Designing a nanobody against bacterial peptidase M15

This site on bacterial peptidase M15 is a largely helical surface where hydrophobic side chains lie among charged and polar ones. A binder has to cover the oily parts while making up for the water it strips from their polar neighbours.

The target sequence is: MLESDFWEFIEYFKQQEFDCKCGCNTNNISEKLVRQLNNARFISGYSFKINSACRCENHNVSVGGSLDSSHKKGLAVDIAVVNSDMRYSILSTLIECGFSRIGIYKNFIHVDIDDDKPQDVIWYK

The starting nanobody (VHH) is: EVQLVESGGRLVRTGGSLRLSCAASGYTFRNYIYGWFRQAPGKEREVVAAIYVGRDRTWYADSVKGRFTISRDNAKNTVYLQMNSLKPEDTAVYYCARLTDFNKDILSASGYDYWGQGTQVTVSS

This is the structural model for those sequences.
Amino acid sequence: MLESDFWEFIEYFKQQEFDCKCGCNTNNISEKLVRQLNNARFISGYSFKINSACRCENHNVSVGGSLDSSHKKGLAVDIAVVNSDMRYSILSTLIECGFSRIGIYKNFIHVDIDDDKPQDVIWYK
Amino acid sequence: EVQLVESGGRLVRTGGSLRLSCAASGYTFRNYIYGWFRQAPGKEREVVAAIYVGRDRTWYADSVKGRFTISRDNAKNTVYLQMNSLKPEDTAVYYCARLTDFNKDILSASGYDYWGQGTQVTVSS
Repeated sequence: MLESDFWEFIEYFKQQEFDCKCGCNTNNISEKLVRQLNNARFISGYSFKINSACRCENHNVSVGGSLDSSHKKGLAVDIAVVNSDMRYSILSTLIECGFSRIGIYKNFIHVDIDDDKPQDVIWYK
Repeated sequence: EVQLVESGGRLVRTGGSLRLSCAASGYTFRNYIYGWFRQAPGKEREVVAAIYVGRDRTWYADSVKGRFTISRDNAKNTVYLQMNSLKPEDTAVYYCARLTDFNKDILSASGYDYWGQGTQVTVSS
């Protein structure tokens, strides 16, 4: 869990937004990921609603996450997307900020910084 | 080679206005974040405004919101800080800085990798 003084430098997110949604309070979110997201939020001009970030093992299973899910490692977030303009702006901003793993889903964009997985990829579902 | 040169600092009366300029040279101007920082005597350097030139996105410290405006002129490779309704507590050396690495803090001096030499602004009562 990141220290409270780290969050003083994060304008657009609070620590709790990255908590596991099951209520277990697991929060192993990567410092690098939060900094990149903070800068991406600044650049895009859209609020990022975090639908999912850190996941404990049980929650990952319950939502159908893969065994090697980057969410379990604190390396991934799912950002809510409600229209085409928002999708375009968030996606282009994530690319500009150097994110190299992006998944496009109907109602959210997944992004992760998992170096153990293929880089420079965009997928859709 | 990146160089940032501030200009426009001078003595002004309380309630007055002043525009600072930051001329950037020797590189691509777009797709970076530029910040205006200030340092009053005996205090730490603090960010007052930031701009992402690529999308014209801006951020302001609460202490200057509504009074200061950051802007840019791409043709002149220049970032501006328009300062209105100046107060004695705005007295400081003002620095222009560039954040190149989007993994760094946009609100901390430690995140910025290129700095100008500073320009003195003095607001008299």

Numbering is sequential along each chain and follows no antibody scheme. Nothing here has been assayed: the structures and all effects on binding are a model's predictions.

At the start, the nanobody's CDR1 and CDR2 loops gather around target F42 and I43, while CDR3 runs past target F9, R35 and N39. Each mutant is made from, and compared with, the best design so far, called the parent.

What happens when Y52V in CDR2 is combined with N103Y in CDR3? Predicted affinity falls. In the parent, Y52 rests against target F42 and I43 and hydrogen-bonds to target E96, while N103 lies against target Q36. The mutant cannot be placed reliably on the target, so its contacts are unknown, and neither mutation can be blamed alone.

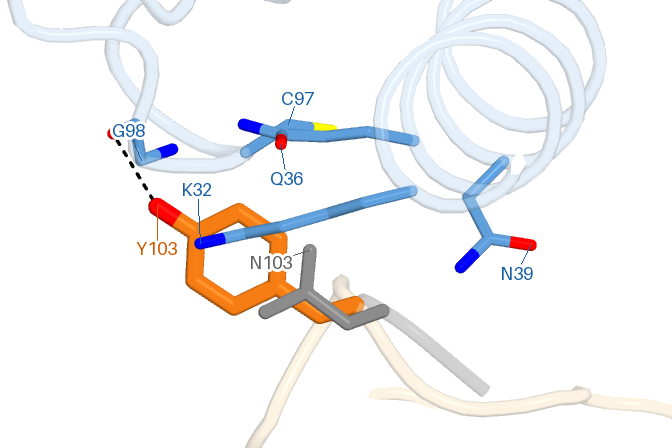
N103Y near target Q36 and N39, with the old side chain in gray, the new one in orange and target residues in blue. In every panel, a dashed line is a polar contact in that particular model; the text counts only contacts that most of the models share.

How does L107N in CDR3 fare? It is expected to reduce affinity. Binder L107 touches target E11, and the model gives no dependable position for the asparagine. The two side chains are similar in size, so the loss of nonpolar surface is a plausible cause.

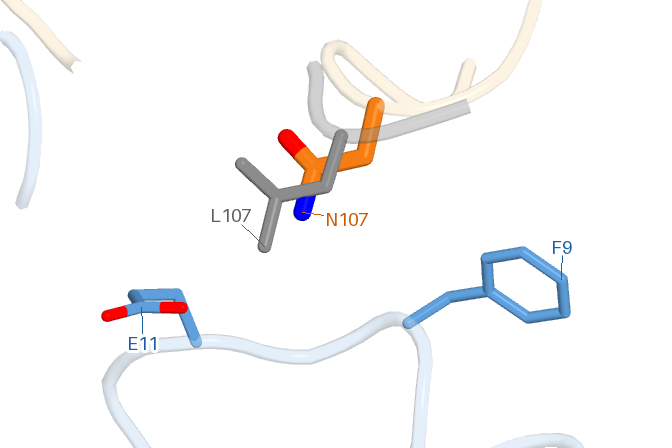
L107N beside target F9 and E11.

What does I33M do in CDR1? Predicted affinity is about the same, and the parent keeps I33. Either side chain meets target F42. Elsewhere, binder I106 gains contact with target N39, but Y52 leaves target F42, W59 stops packing against target E11, and D105 loses its salt bridge to target R35. These shifts bring no evident net benefit.

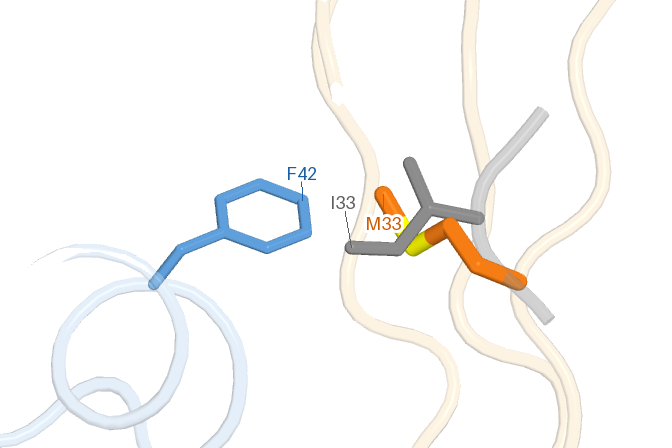
I33M beside target F42.

What follows from pairing F102Y with D105F in CDR3? Predicted affinity rises, and this mutant becomes the parent. Y102 keeps the backbone hydrogen bond to target N39 and the contacts with target I43 and C97, and also reaches target E96. F105 gives up the aspartate's salt bridge but still touches target R35, and now nestles against target F6, F9 and I10. The backbone of binder N103 also gains a hydrogen bond to target R35. Covering that hydrophobic patch may be worth more than an exposed ion pair, though neither mutation is tested alone.

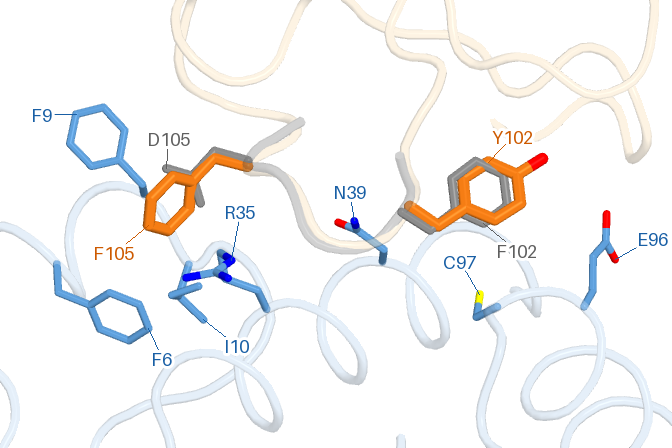
F102Y and D105F among target F6, F9, I10, R35, N39, E96 and C97.

What is the effect of F105P in CDR3? The mutation is expected to reduce affinity. It removes the ring that lies against target F6, F9, I10 and R35, and the resulting complex is too uncertain to read. Proline is smaller and restricts the backbone, and either property could matter.

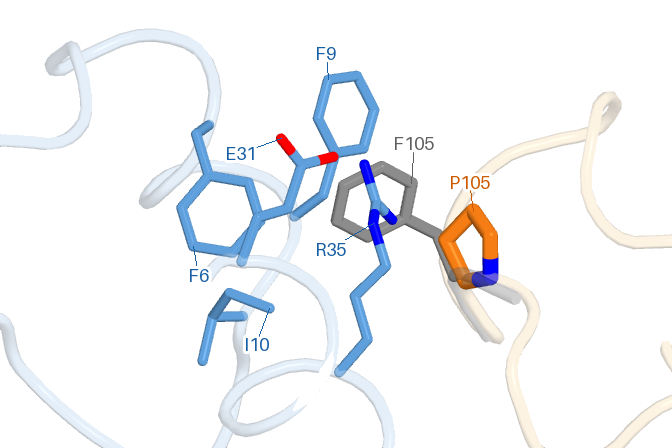
F105P near target F6, F9, I10 and R35.

How do Y52H in CDR2 and D101Q in CDR3 perform together? They leave predicted affinity essentially level and are not carried forward. H52 loses the tyrosine's contact with target F42 but still touches target I43 and hydrogen-bonds to target E96. Q101 grazes target N39, whereas D101 has no steady partner. Binder Y102 gains a hydrogen bond to target E96 as N103 loses one to target Q36. Histidine may be covering the tyrosine's polar role, though the paired mutation clouds that reading.

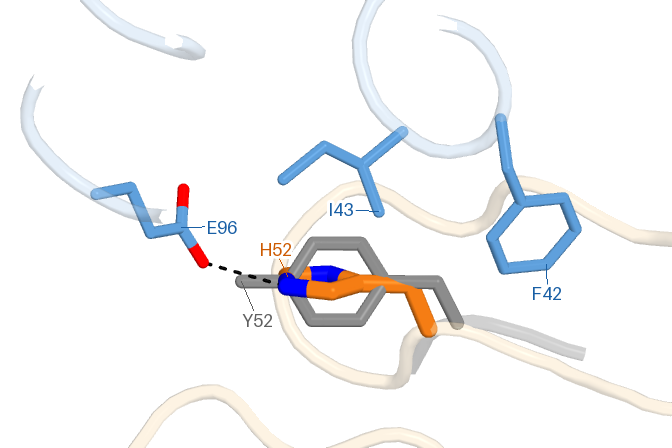
Y52H beside target F42, I43 and E96.

What comes of N103W in CDR3? Predicted affinity hardly moves, so the parent stands. The tryptophan keeps the backbone hydrogen bond to target R35 and spreads over target K32, R35 and Q36, while binder Y52 gains packing against target E96. The asparagine's hydrogen bond to target Q36 is gone, which may offset the added surface.

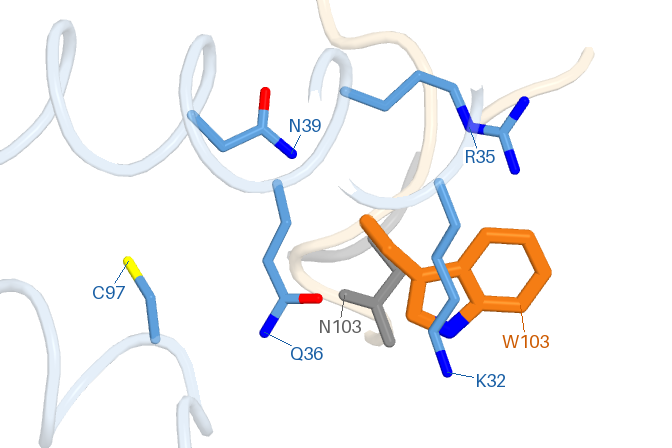
N103W near target K32, R35 and Q36.

How does the design respond to L107W in CDR3? Its predicted affinity falls. In this parent, L107 sits against target F9 and E11, and no trustworthy arrangement emerges for the mutant. Taken with L107N, this suggests that the position suits a nonpolar side chain of moderate size.

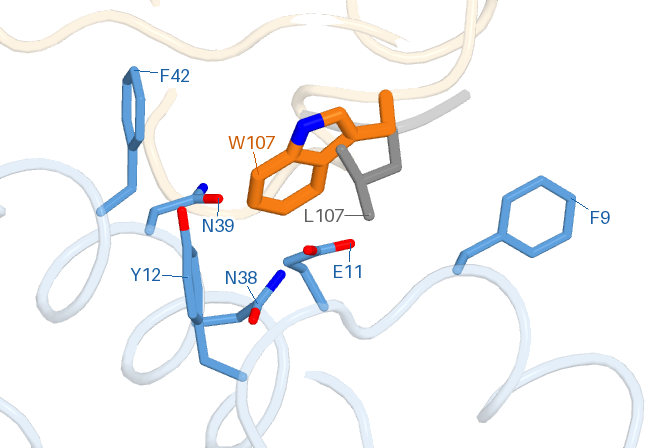
L107W among target F9, E11, Y12, N38 and F42.

What does Y102L do in CDR3? It is expected to enhance affinity and is carried forward. Leucine preserves the backbone hydrogen bond to target N39 and the packing against target I43 and C97. It drops the contact with target E96, and binder F105 loses touch with target I10. The contacts alone do not explain the gain, although a smaller aliphatic group may fit here more easily.

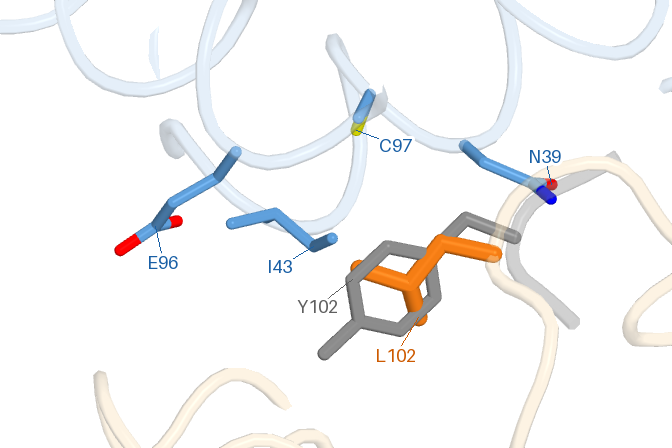
Y102L beside target N39, I43, E96 and C97.

What happens with R55I in CDR2? Predicted affinity falls. R55 touches target I43, hydrogen-bonds to target S92 and T93, and forms a salt bridge with target E96. Isoleucine retains only the contact with target I43. Binder F105 regains target I10 and Y52 loses target F42, but the likelier cause is the missing polar network, which a hydrocarbon side chain cannot supply.

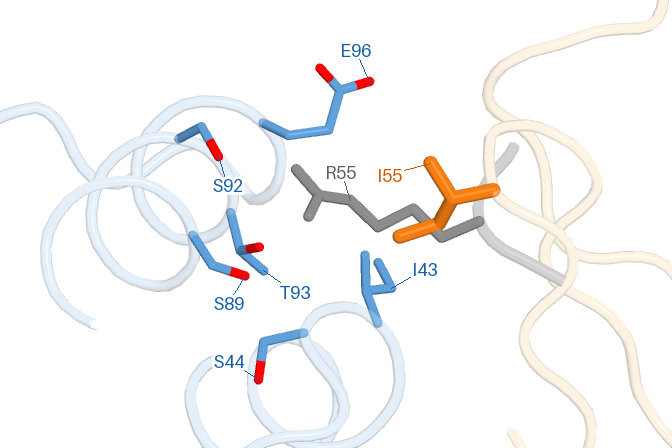
R55I near target I43, S92, T93 and E96.

How does F105P fare in a parent whose CDR3 carries L102? It is again expected to reduce affinity. This time the modelled contacts can be read: proline stays against target R35 but lacks the phenylalanine's reach to target F6 and F9. That supports the inference that covering these aromatic residues matters.

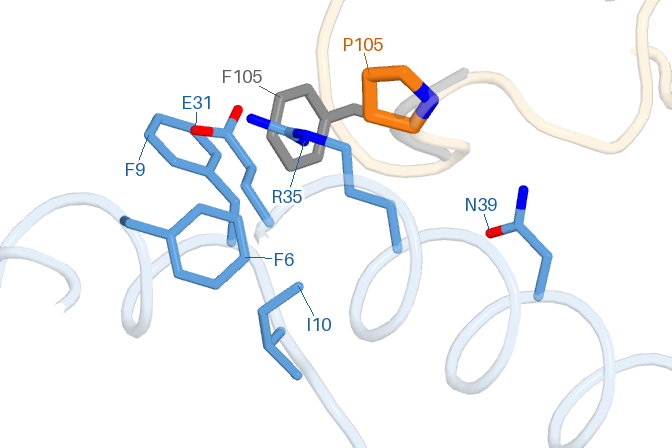
F105P among target F6, F9, I10, R35 and N39.

What results from Y52W in CDR2 together with S108E in CDR3? Predicted affinity falls sharply. The parent's Y52 engages target F42, I43 and E96, and its S108 touches target F9, but the model settles on no convincing complex for the mutant. Tryptophan may crowd its site, or glutamate may sit poorly beside an aromatic ring. Their effects cannot be separated.

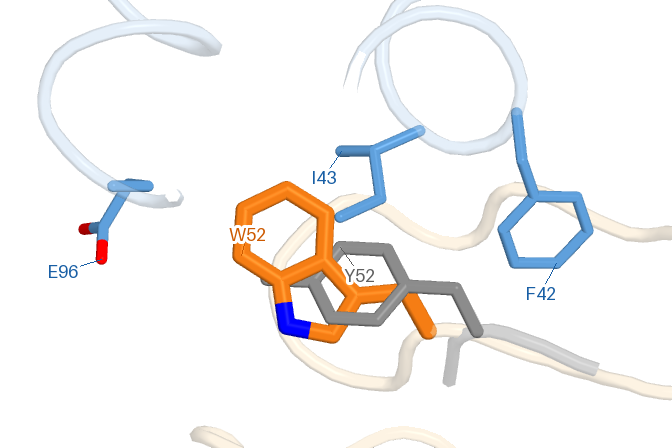
Y52W beside target F42, I43 and E96.

What is the effect of A50M in CDR2? Predicted affinity rises, and M50 joins the parent. Alanine only brushes target F42, whereas methionine is long enough to lie against the ring. With the other contacts unchanged, the flexible, nonpolar side chain probably helps by filling a gap.

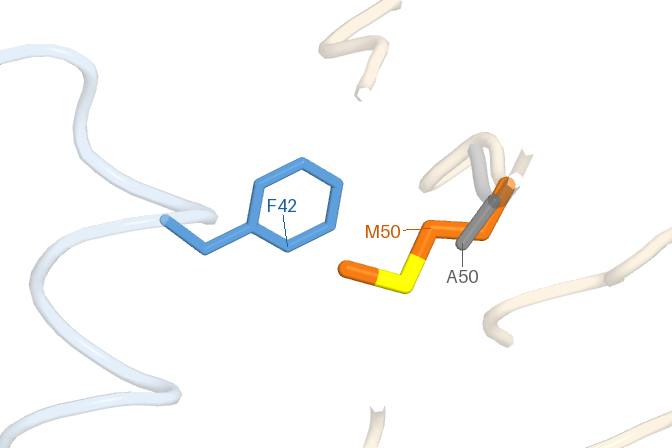
A50M beside target F42.

What does S108W do in CDR3? It is expected to reduce affinity. Serine and tryptophan both touch target F9, so the contacts offer no clear explanation. The much larger side chain finds no new partner and may simply be harder to accommodate.

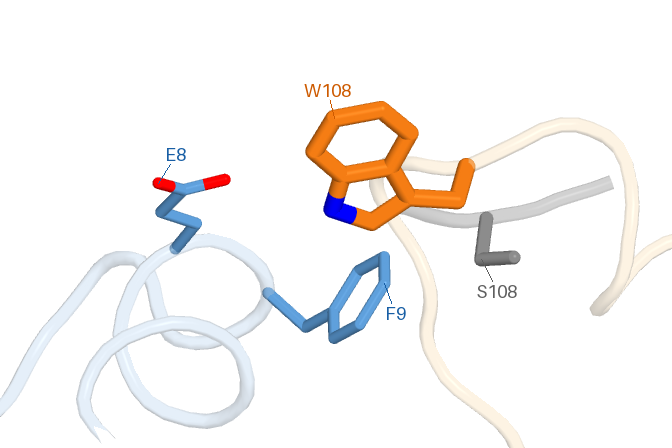
S108W near target E8 and F9.

How does N103R in CDR3 perform? It is expected to enhance affinity, and the mutant becomes the parent. Arginine keeps the backbone hydrogen bond to target R35 and still lies along target Q36, though without hydrogen-bonding to it. It also extends to target G98, while binder R55 and L102 gain packing against target T93 and E96, respectively. Since tryptophan brings no predicted gain here, where the side chain reaches may matter more than its bulk.

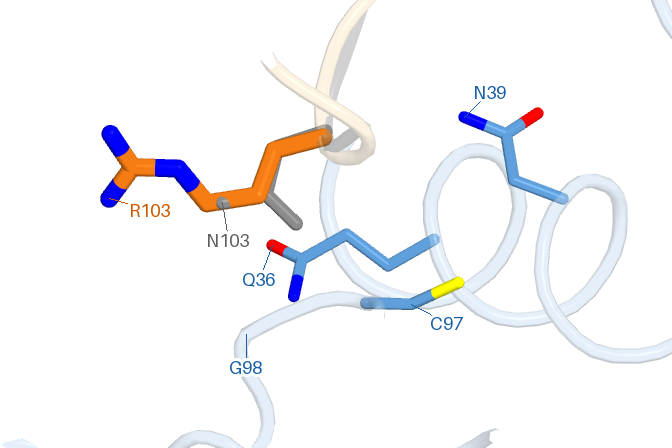
N103R among target Q36, N39, C97 and G98.

What comes of K104F in CDR3? Predicted affinity falls. Both residues hydrogen-bond to target N39 through the backbone, so the contacts do not account for the result. One possibility is that this side chain faces water, which suits lysine better than phenylalanine.

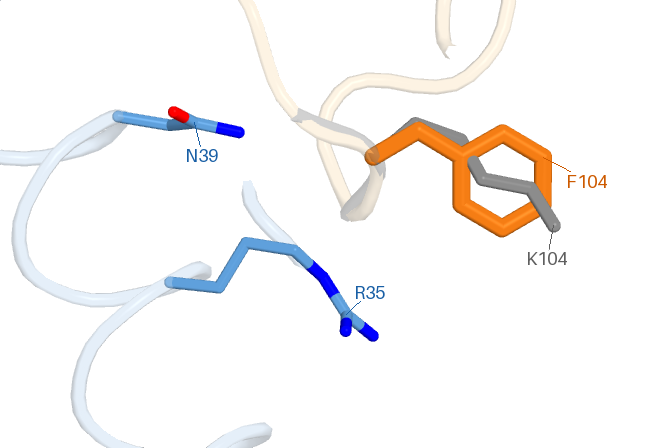
K104F near target R35 and N39.

How does the design respond to R57Y in CDR2? The mutation is expected to reduce affinity greatly. R57 lies across target F42, I43 and G45. Tyrosine trades target F42 for target S44, whose backbone it hydrogen-bonds. Binder I33 gains contact with target I43, and R55 gains a hydrogen bond to that residue's backbone. However, R55 loses its packing against target I43 and T93, and binder L102 also leaves target I43. The disturbed packing may outweigh the new bonds.

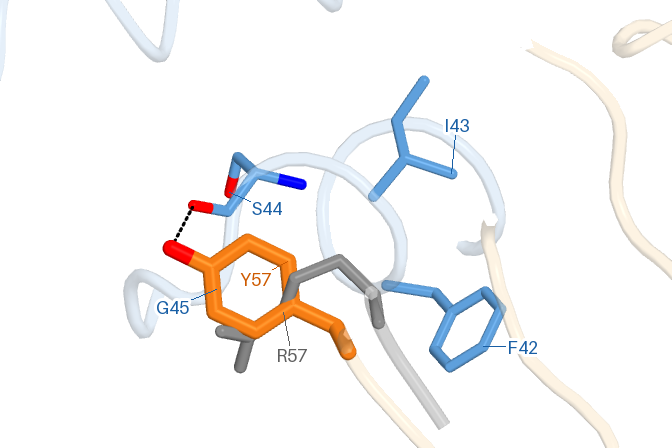
R57Y beside target F42, I43, S44 and G45.

What does Y52V in CDR2 do on its own? Predicted affinity falls steeply. Valine still touches target F42 and I43 but cannot make the hydrogen bond to target E96. Binder R55 also loses its hydrogen bond to target S92 and its contact with target T93, and R57 comes away from target I43. The tyrosine seems both to engage the glutamate and to support its neighbours, which fits the tolerance of the H52 mutant, where the bond survives.

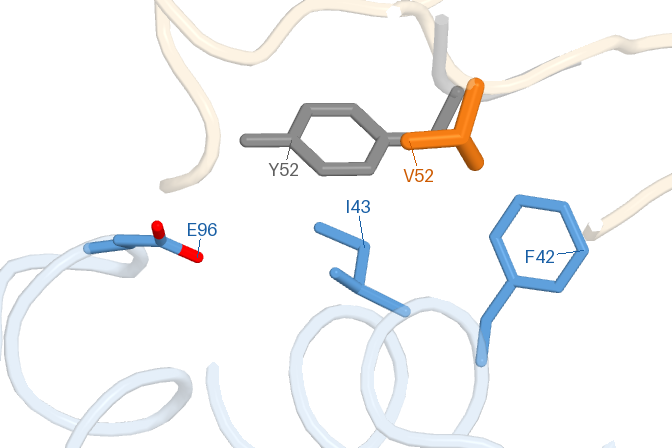
Y52V beside target F42, I43 and E96.

The best design of the series carries A50M, F102L (by way of Y102), N103R and D105F. Its predicted affinity is far higher than that of the start, and its interface is modelled with confidence.

Its sequence is: EVQLVESGGRLVRTGGSLRLSCAASGYTFRNYIYGWFRQAPGKEREVVAMIYVGRDRTWYADSVKGRFTISRDNAKNTVYLQMNSLKPEDTAVYYCARLTDLRKFILSASGYDYWGQGTQVTVSS

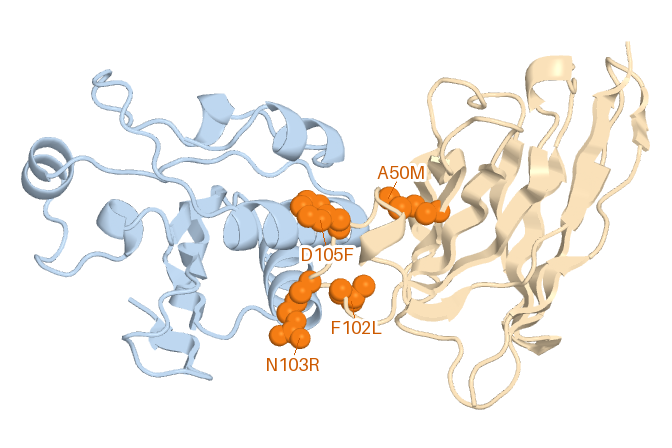
The whole final complex, with the target in pale blue, the binder in pale orange and side chains that differ from the start as orange spheres.

Against this target, the predictions favor close hydrophobic packing bordered by specific polar bonds. Binder I33, M50, Y52, R57, W59 and I106 surround target F42, with methionine preferred to alanine at binder position 50. Target E96 is best served by a hydrogen-bonding ring at binder position 52 and an arginine at 55, while binder W59 hydrogen-bonds to target E11.

In CDR3, the backbone of residues 102 to 104 holds target R35 and N39. The favored side chains are leucine over tyrosine at 102, arginine at 103, lysine at 104, leucine at 107 and a small serine at 108, with phenylalanine at 105 to cover target F6 and F9.

The predictions argue against removing the binder's polar groups at 52 or 55, placing proline at 105 or asparagine at 107, and introducing the aromatic side chains tried at 57, 104, 107 and 108. Added bulk appears most useful where it reaches hydrophobic target surface and leaves neighbouring contacts intact.